Client: My target is an HPr family phosphocarrier protein from Eubacteriales: MYSVEISVNNATGLHARPAAQLVGKAQKFSSKLIIHYNGKQADIKSIISVLAAGIKSGSVVTLEAEGSDEVEAANAIKELIESFTD

My starting antibody Fv is: VH: EVQLVESGGGLVQPGGSLRLSCAASGFTISSYHMHWVRQAPGKGLEWVASIKLYFGSTYYADSVKGRFTISADTSKNTAYLQMNSLRAEDTAVYYCARFDLDLGPSGGLAYWGQGTLVTVSS VL: DIQMTQSPSSLSASVGDRVTITCRASQSIDNRLAWYQQKPGKAPKLLIYSASRLQSGVPSRFSGSRSGTDFTLTISSLQPEDFATYYCQQNYGTYSSPWTFGQGTKVEIK

In silico complex, binder last:
Amino acid sequence: MYSVEISVNNATGLHARPAAQLVGKAQKFSSKLIIHYNGKQADIKSIISVLAAGIKSGSVVTLEAEGSDEVEAANAIKELIESFTD
Amino acid sequence: EVQLVESGGGLVQPGGSLRLSCAASGFTISSYHMHWVRQAPGKGLEWVASIKLYFGSTYYADSVKGRFTISADTSKNTAYLQMNSLRAEDTAVYYCARFDLDLGPSGGLAYWGQGTLVTVSS
Amino acid sequence: DIQMTQSPSSLSASVGDRVTITCRASQSIDNRLAWYQQKPGKAPKLLIYSASRLQSGVPSRFSGSRSGTDFTLTISSLQPEDFATYYCQQNYGTYSSPWTFGQGTKVEIK
Repeated sequence: MYSVEISVNNATGLHARPAAQLVGKAQKFSSKLIIHYNGKQADIKSIISVLAAGIKSGSVVTLEAEGSDEVEAANAIKELIESFTD
Repeated sequence: EVQLVESGGGLVQPGGSLRLSCAASGFTISSYHMHWVRQAPGKGLEWVASIKLYFGSTYYADSVKGRFTISADTSKNTAYLQMNSLRAEDTAVYYCARFDLDLGPSGGLAYWGQGTLVTVSS
Repeated sequence: DIQMTQSPSSLSASVGDRVTITCRASQSIDNRLAWYQQKPGKAPKLLIYSASRLQSGVPSRFSGSRSGTDFTLTISSLQPEDFATYYCQQNYGTYSSPWTFGQGTKVEIK
């Protein structure tokens, strides 16, 4: 298990286009990838799960990764989310 | 209010079995990571096992692998530690604890039960 | 496995003393270290998480710091209720690396 803190600083948060990009990236890794946000858990390989979590702009979330590529996956997802712009 | 209450400790002979329970209240265990930590009399803390319910994952210390099984019943909001093939060195107070993801990825074991004593003796 | 070497194993101090306890990790663990206080017959209590962040309800005389793989718990002015055993614990979760505690430091009244 490997986990990182991620800042969601883009104006729209993790919905619509950012959510689709996140899910597409996450599906390339073999690890299970879960974001913890305000007592909710989102499987970031599922677009429905990401949208249901309602992760807003200005949020700080915890990503947990478990699998053979967990460190690489967690760091790549952190870089992607923190790179989002309006 | 978050509370953890262990039960099921007692005296058992070597080679015997016990099942410990950790009844949780004030939170839903399926949303958190649950742990067992033990302390032999006069000794330090030793992590024993963890269950990460959302992931469906279990982890064990080398000293207990193959003998102990951590599990949970989410309908009862209770974690369990099944201890088989018990040895004298398993004598300890067993604590259940919650890893607090609300503190972030580098959080800690913020909530602990009172502990339950397991004595393995002939 | 990640070894946590805690020192000293015990110390004697007076009320008002500054106390420092150190913990060394056998490899890099970033800031993924917690400090616990335990009194006889009681469960451990979380004091510090993320190496230096104070848990809610813990007095500000407690602080944690990190230098590389060396971690320090400091009590700036020891109080009567601080006589206890202190443990560090790494929670640097990797696929195959379990959590480990330091062996503890007993702080006794002089």

How does it sit?

Consultant: It has no reliable placement on the target. All structures and binding changes here are computed predictions, not measurements. HC and LC mark the heavy and light chains, each numbered sequentially. Each variant is compared with the template, the best design so far.

Client: What does HC L101S, in CDR-H3, do to affinity?

Consultant: Nothing meaningful; predicted affinity holds steady. Trading a greasy side chain for a small polar one leaves the pose uncertain, and the template stays.

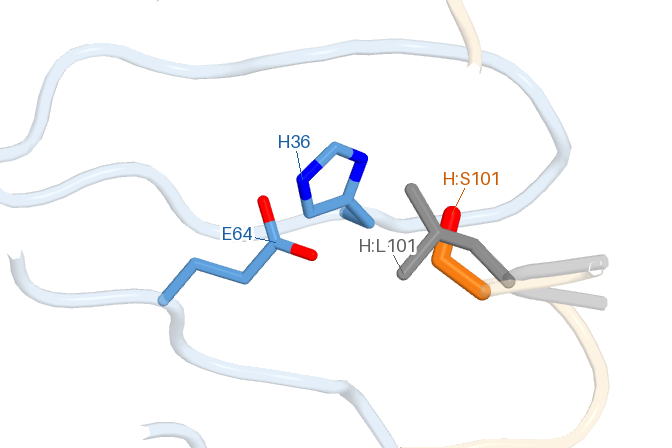
HC L101S near target H36 and E64, with the old side chain gray, the new one orange and target residues blue. Throughout, dashed lines are the polar contacts of just the one model drawn; some don't hold up in repeat predictions, and the text doesn't count them.

Client: Would you expect HC S57E+Y59W+P105T to help engagement?

Consultant: No, it should hinder it. CDR-H2 gains charge and bulk while CDR-H3 loses a proline, but with no settled pose, no single mutation can be blamed.

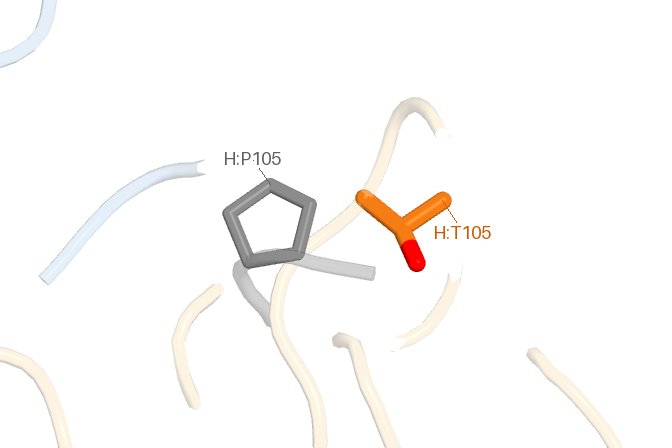
HC P105T, with the old binder laid onto the new pose and no target residue close enough to draw.

Client: True or false: HC F55P + LC G93N+T94N would outperform the template.

Consultant: False, it is predicted to underperform. It removes a CDR-H2 aromatic ring and puts two amides in CDR-L3. Neither design docks convincingly, so the cause is unclear.

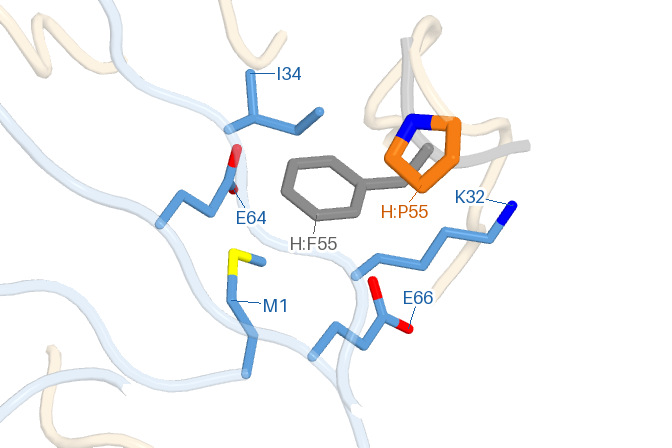
HC F55P with target M1, K32, I34, E64 and E66.

Client: Does HC K52T strengthen or weaken the complex?

Consultant: Neither, as modelled. CDR-H2 loses a positive charge, and the placement remains unresolved.

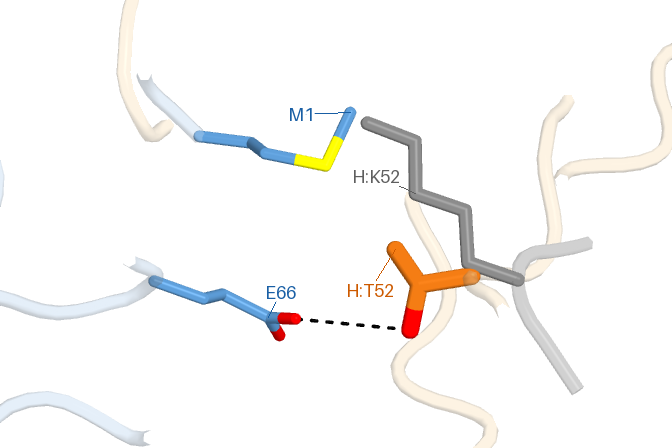
HC K52T with target M1 and E66.

Client: What does HC P105L do to affinity?

Consultant: It lowers predicted affinity. Leucine may loosen a CDR-H3 bend that proline holds, though there are no trustworthy contacts to check.

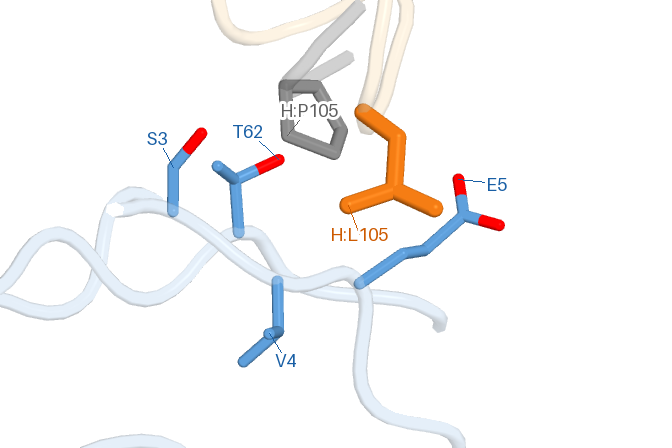
HC P105L with target S3, V4, E5 and T62.

Client: Would you expect LC R53K to help?

Consultant: No, predicted engagement seems unaffected. This CDR-L2 swap keeps the charge, and the binder still finds no definite site.

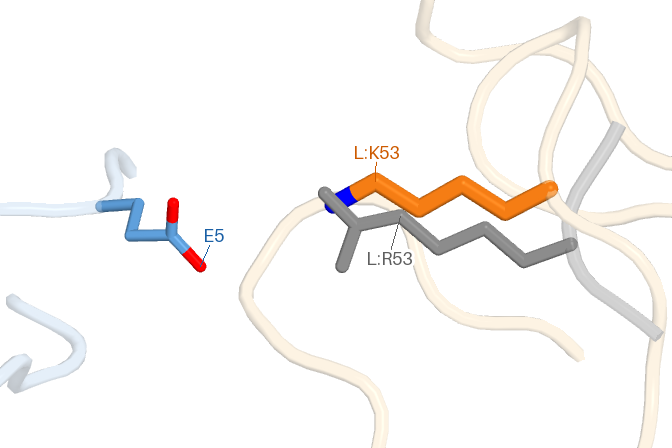
LC R53K with target E5.

Client: True or false: HC L101P would beat the template.

Consultant: True, it is predicted to, and it becomes the template. A credible pose appears on the target's strands, with HC P101 against target H36 and its backbone hydrogen-bonded to target T62. Since serine here made no difference, the likely benefit is proline's ring shaping CDR-H3, beyond simply removing leucine.

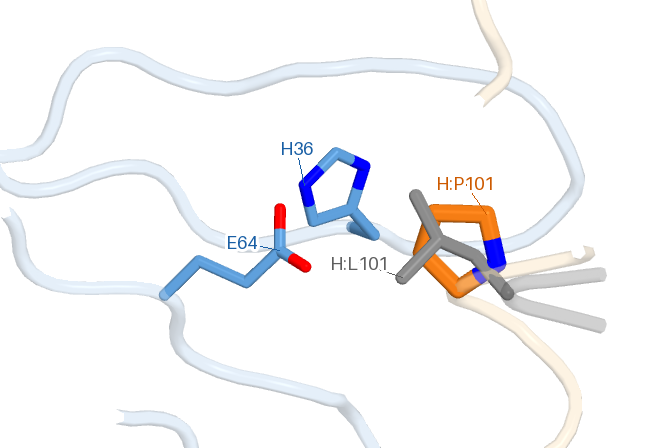
HC L101P with target H36 and E64.

Client: Does HC S57H strengthen or weaken the complex?

Consultant: It weakens the modelled complex. HC S57 donates a hydrogen bond to target E66, and with histidine the pose becomes doubtful. A small hydroxyl probably fits beside that carboxylate better than a ring does.

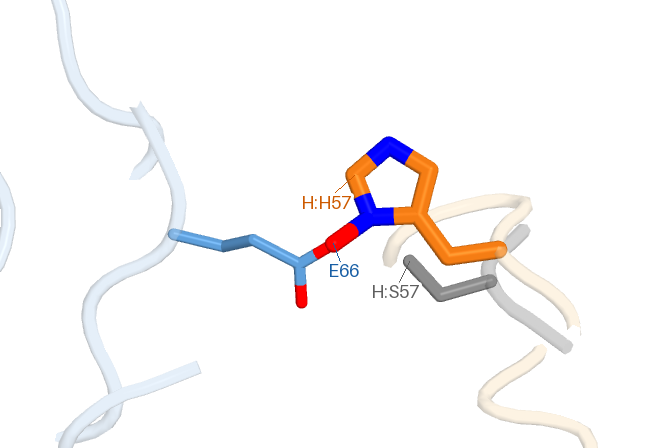
HC S57H with target E66.

Client: What does HC Y54L+D102S+S106R do to affinity?

Consultant: It raises predicted affinity greatly, giving a new template. HC S106 had no steady contact, whereas arginine lies against target E5 and forms a salt bridge. HC D102 bonded to the backbone of target G39; serine instead rests on target H36 and makes a backbone hydrogen bond to target T62, while HC P101 and G104 lose theirs. HC L54 keeps the tyrosine's contact with target Q41 but drops its backbone bond to target K32.

Removing an acid and adding a base plausibly suits this glutamate-rich face, but the three mutations share the credit.

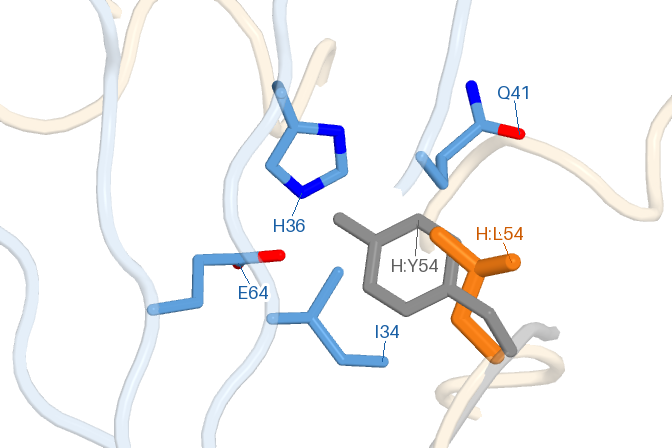
HC Y54L with target I34, H36, Q41 and E64.

Client: Would you expect HC K52R to help?

Consultant: No, it should hinder engagement badly. The lysine lies against target M1, and arginine leaves no dependable pose. The charge is unchanged, so the broader guanidinium group may be the problem.

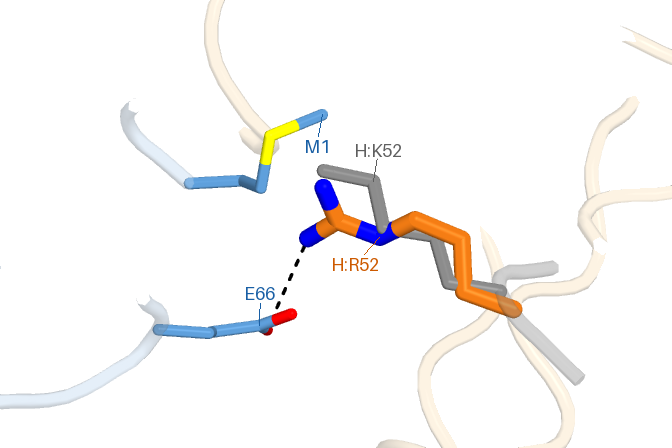
HC K52R with target M1 and E66.

Client: True or false: HC P101H would outperform the template.

Consultant: False, it is predicted to do far worse. Proline's fit against target H36 gives way to an uncertain placement, again suggesting that the loop relies on that compact, rigid ring.

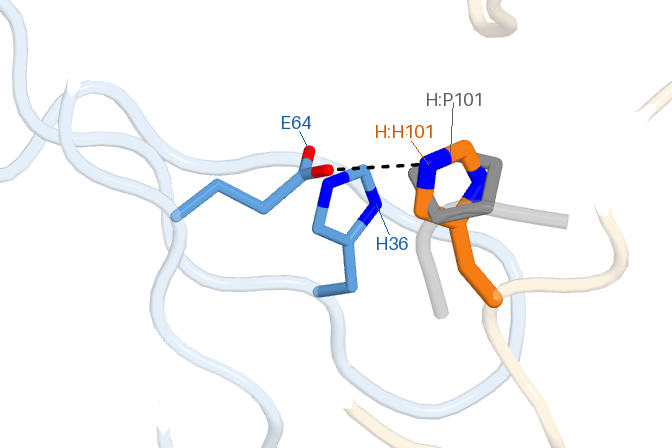
HC P101H with target H36 and E64.

Client: Does HC L103G strengthen or weaken the complex?

Consultant: It weakens it, by prediction. Both residues only graze target T62, and LC Y95 even gains contact with target S68. The contacts don't explain the loss; glycine may make CDR-H3 too flexible.

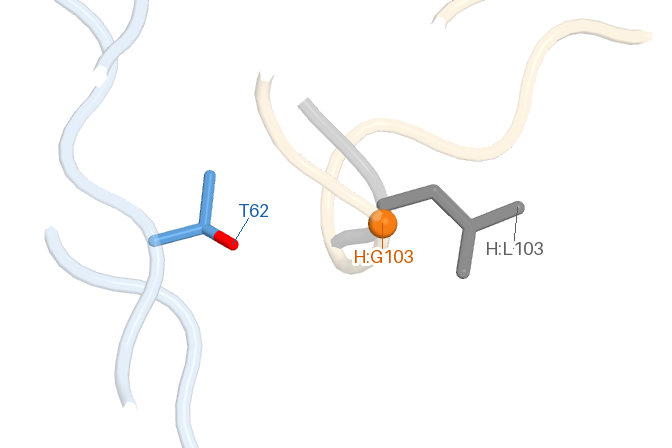
HC L103G with target T62.

Client: What does HC F55W do to affinity?

Consultant: It lowers predicted affinity sharply. HC F55 nestles among target M1, K32, I34, E64 and E66, with a backbone hydrogen bond to K32. Its ring can cover hydrophobic residues and the carbon stems of charged ones. With tryptophan the docking becomes unreliable, probably because the double ring is too large.

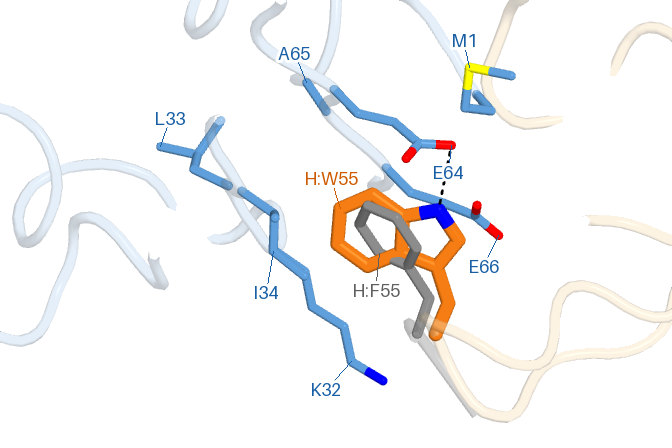
HC F55W with target M1, K32, L33, I34, E64, A65 and E66.

Client: Would you expect HC Y59F to help?

Consultant: Yes, it should help, and it becomes the template. The ring still lies against target E66 but loses its hydrogen bond to it. Meanwhile HC K52 gains a salt bridge with E66, and LC Y95 contacts target S68. Removing the hydroxyl may free the carboxylate for a charged partner.

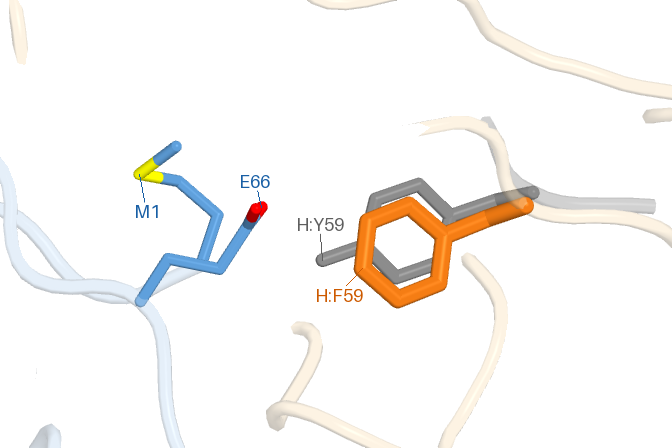
HC Y59F with target M1 and E66.

Client: True or false: HC P105E would outperform the template.

Consultant: False, it is expected to underperform. Proline lies along target S3, V4 and E5, while glutamate offers only a backbone hydrogen bond to S3. HC S102 also leaves target H36, and the backbone bond to target K32 shifts from HC L54 to F55. An acid near target E5 may be unwelcome, but leucine also fared worse here, so proline's shape probably matters.

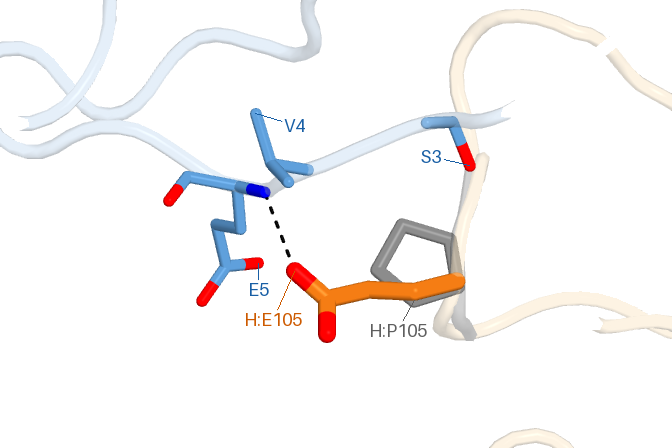
HC P105E with target S3, V4 and E5.

Client: On this template, does HC L103G strengthen or weaken the complex?

Consultant: It weakens the predicted complex again. Leucine only brushes target T62, and glycine only brushes T62 and E5. This time LC Y95 loses target S68. That contact goes opposite ways in the two variants, so a role for leucine in supporting the loop is the likelier explanation.

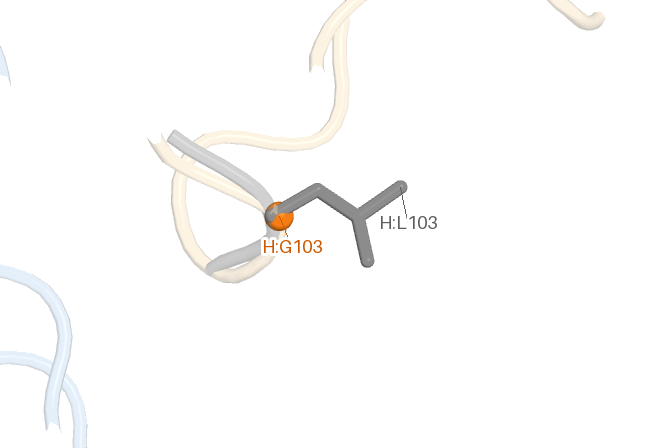
HC L103G, with no target residue close enough to draw.

Client: Which design is best overall?

Consultant: The one carrying HC Y54L+Y59F+L101P+D102S+S106R, with LC unchanged. It is predicted to bind far better than the start, though its interface is only moderately certain. Its sequence is: VH: EVQLVESGGGLVQPGGSLRLSCAASGFTISSYHMHWVRQAPGKGLEWVASIKLLFGSTFYADSVKGRFTISADTSKNTAYLQMNSLRAEDTAVYYCARFDPSLGPRGGLAYWGQGTLVTVSS VL: DIQMTQSPSSLSASVGDRVTITCRASQSIDNRLAWYQQKPGKAPKLLIYSASRLQSGVPSRFSGSRSGTDFTLTISSLQPEDFATYYCQQNYGTYSSPWTFGQGTKVEIK

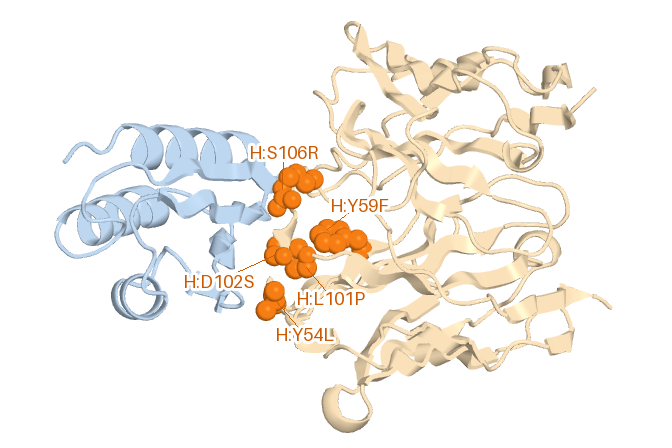
The whole final complex, with the target pale blue, the binder pale orange and side chains that differ from the start as orange spheres.

Client: So what does this target want from a binder?

Consultant: The predictions favor covering its strands with compact rings and giving its glutamates positive or hydrogen-bonding partners.

In CDR-H2, that means phenylalanine at HC 55 for the patch around target M1 and I34. Target E66 takes lysine at HC 52, a small hydroxyl at HC 57 and a plain aromatic ring at HC 59. HC L54 touches target Q41 and bonds through its backbone to target K32.

In CDR-H3, they favor prolines at HC 101 and 105, against target H36 and S3 to E5, and keeping leucine at HC 103. HC S102 meets target H36 and T62, and HC R106 pairs with target E5, though both are tested only together with HC L54.

The other contacts are untested by mutation: HC H33 hydrogen-bonds to target E64, LC D30, R32 and Y92 surround target Y2, and LC Y95 covers target G67 and S68.

The predictions argue against larger side chains at HC 52, 55 and 57, glycine at HC 103, and replacing either proline, even when the substitute keeps a charge or offers a new hydrogen bond.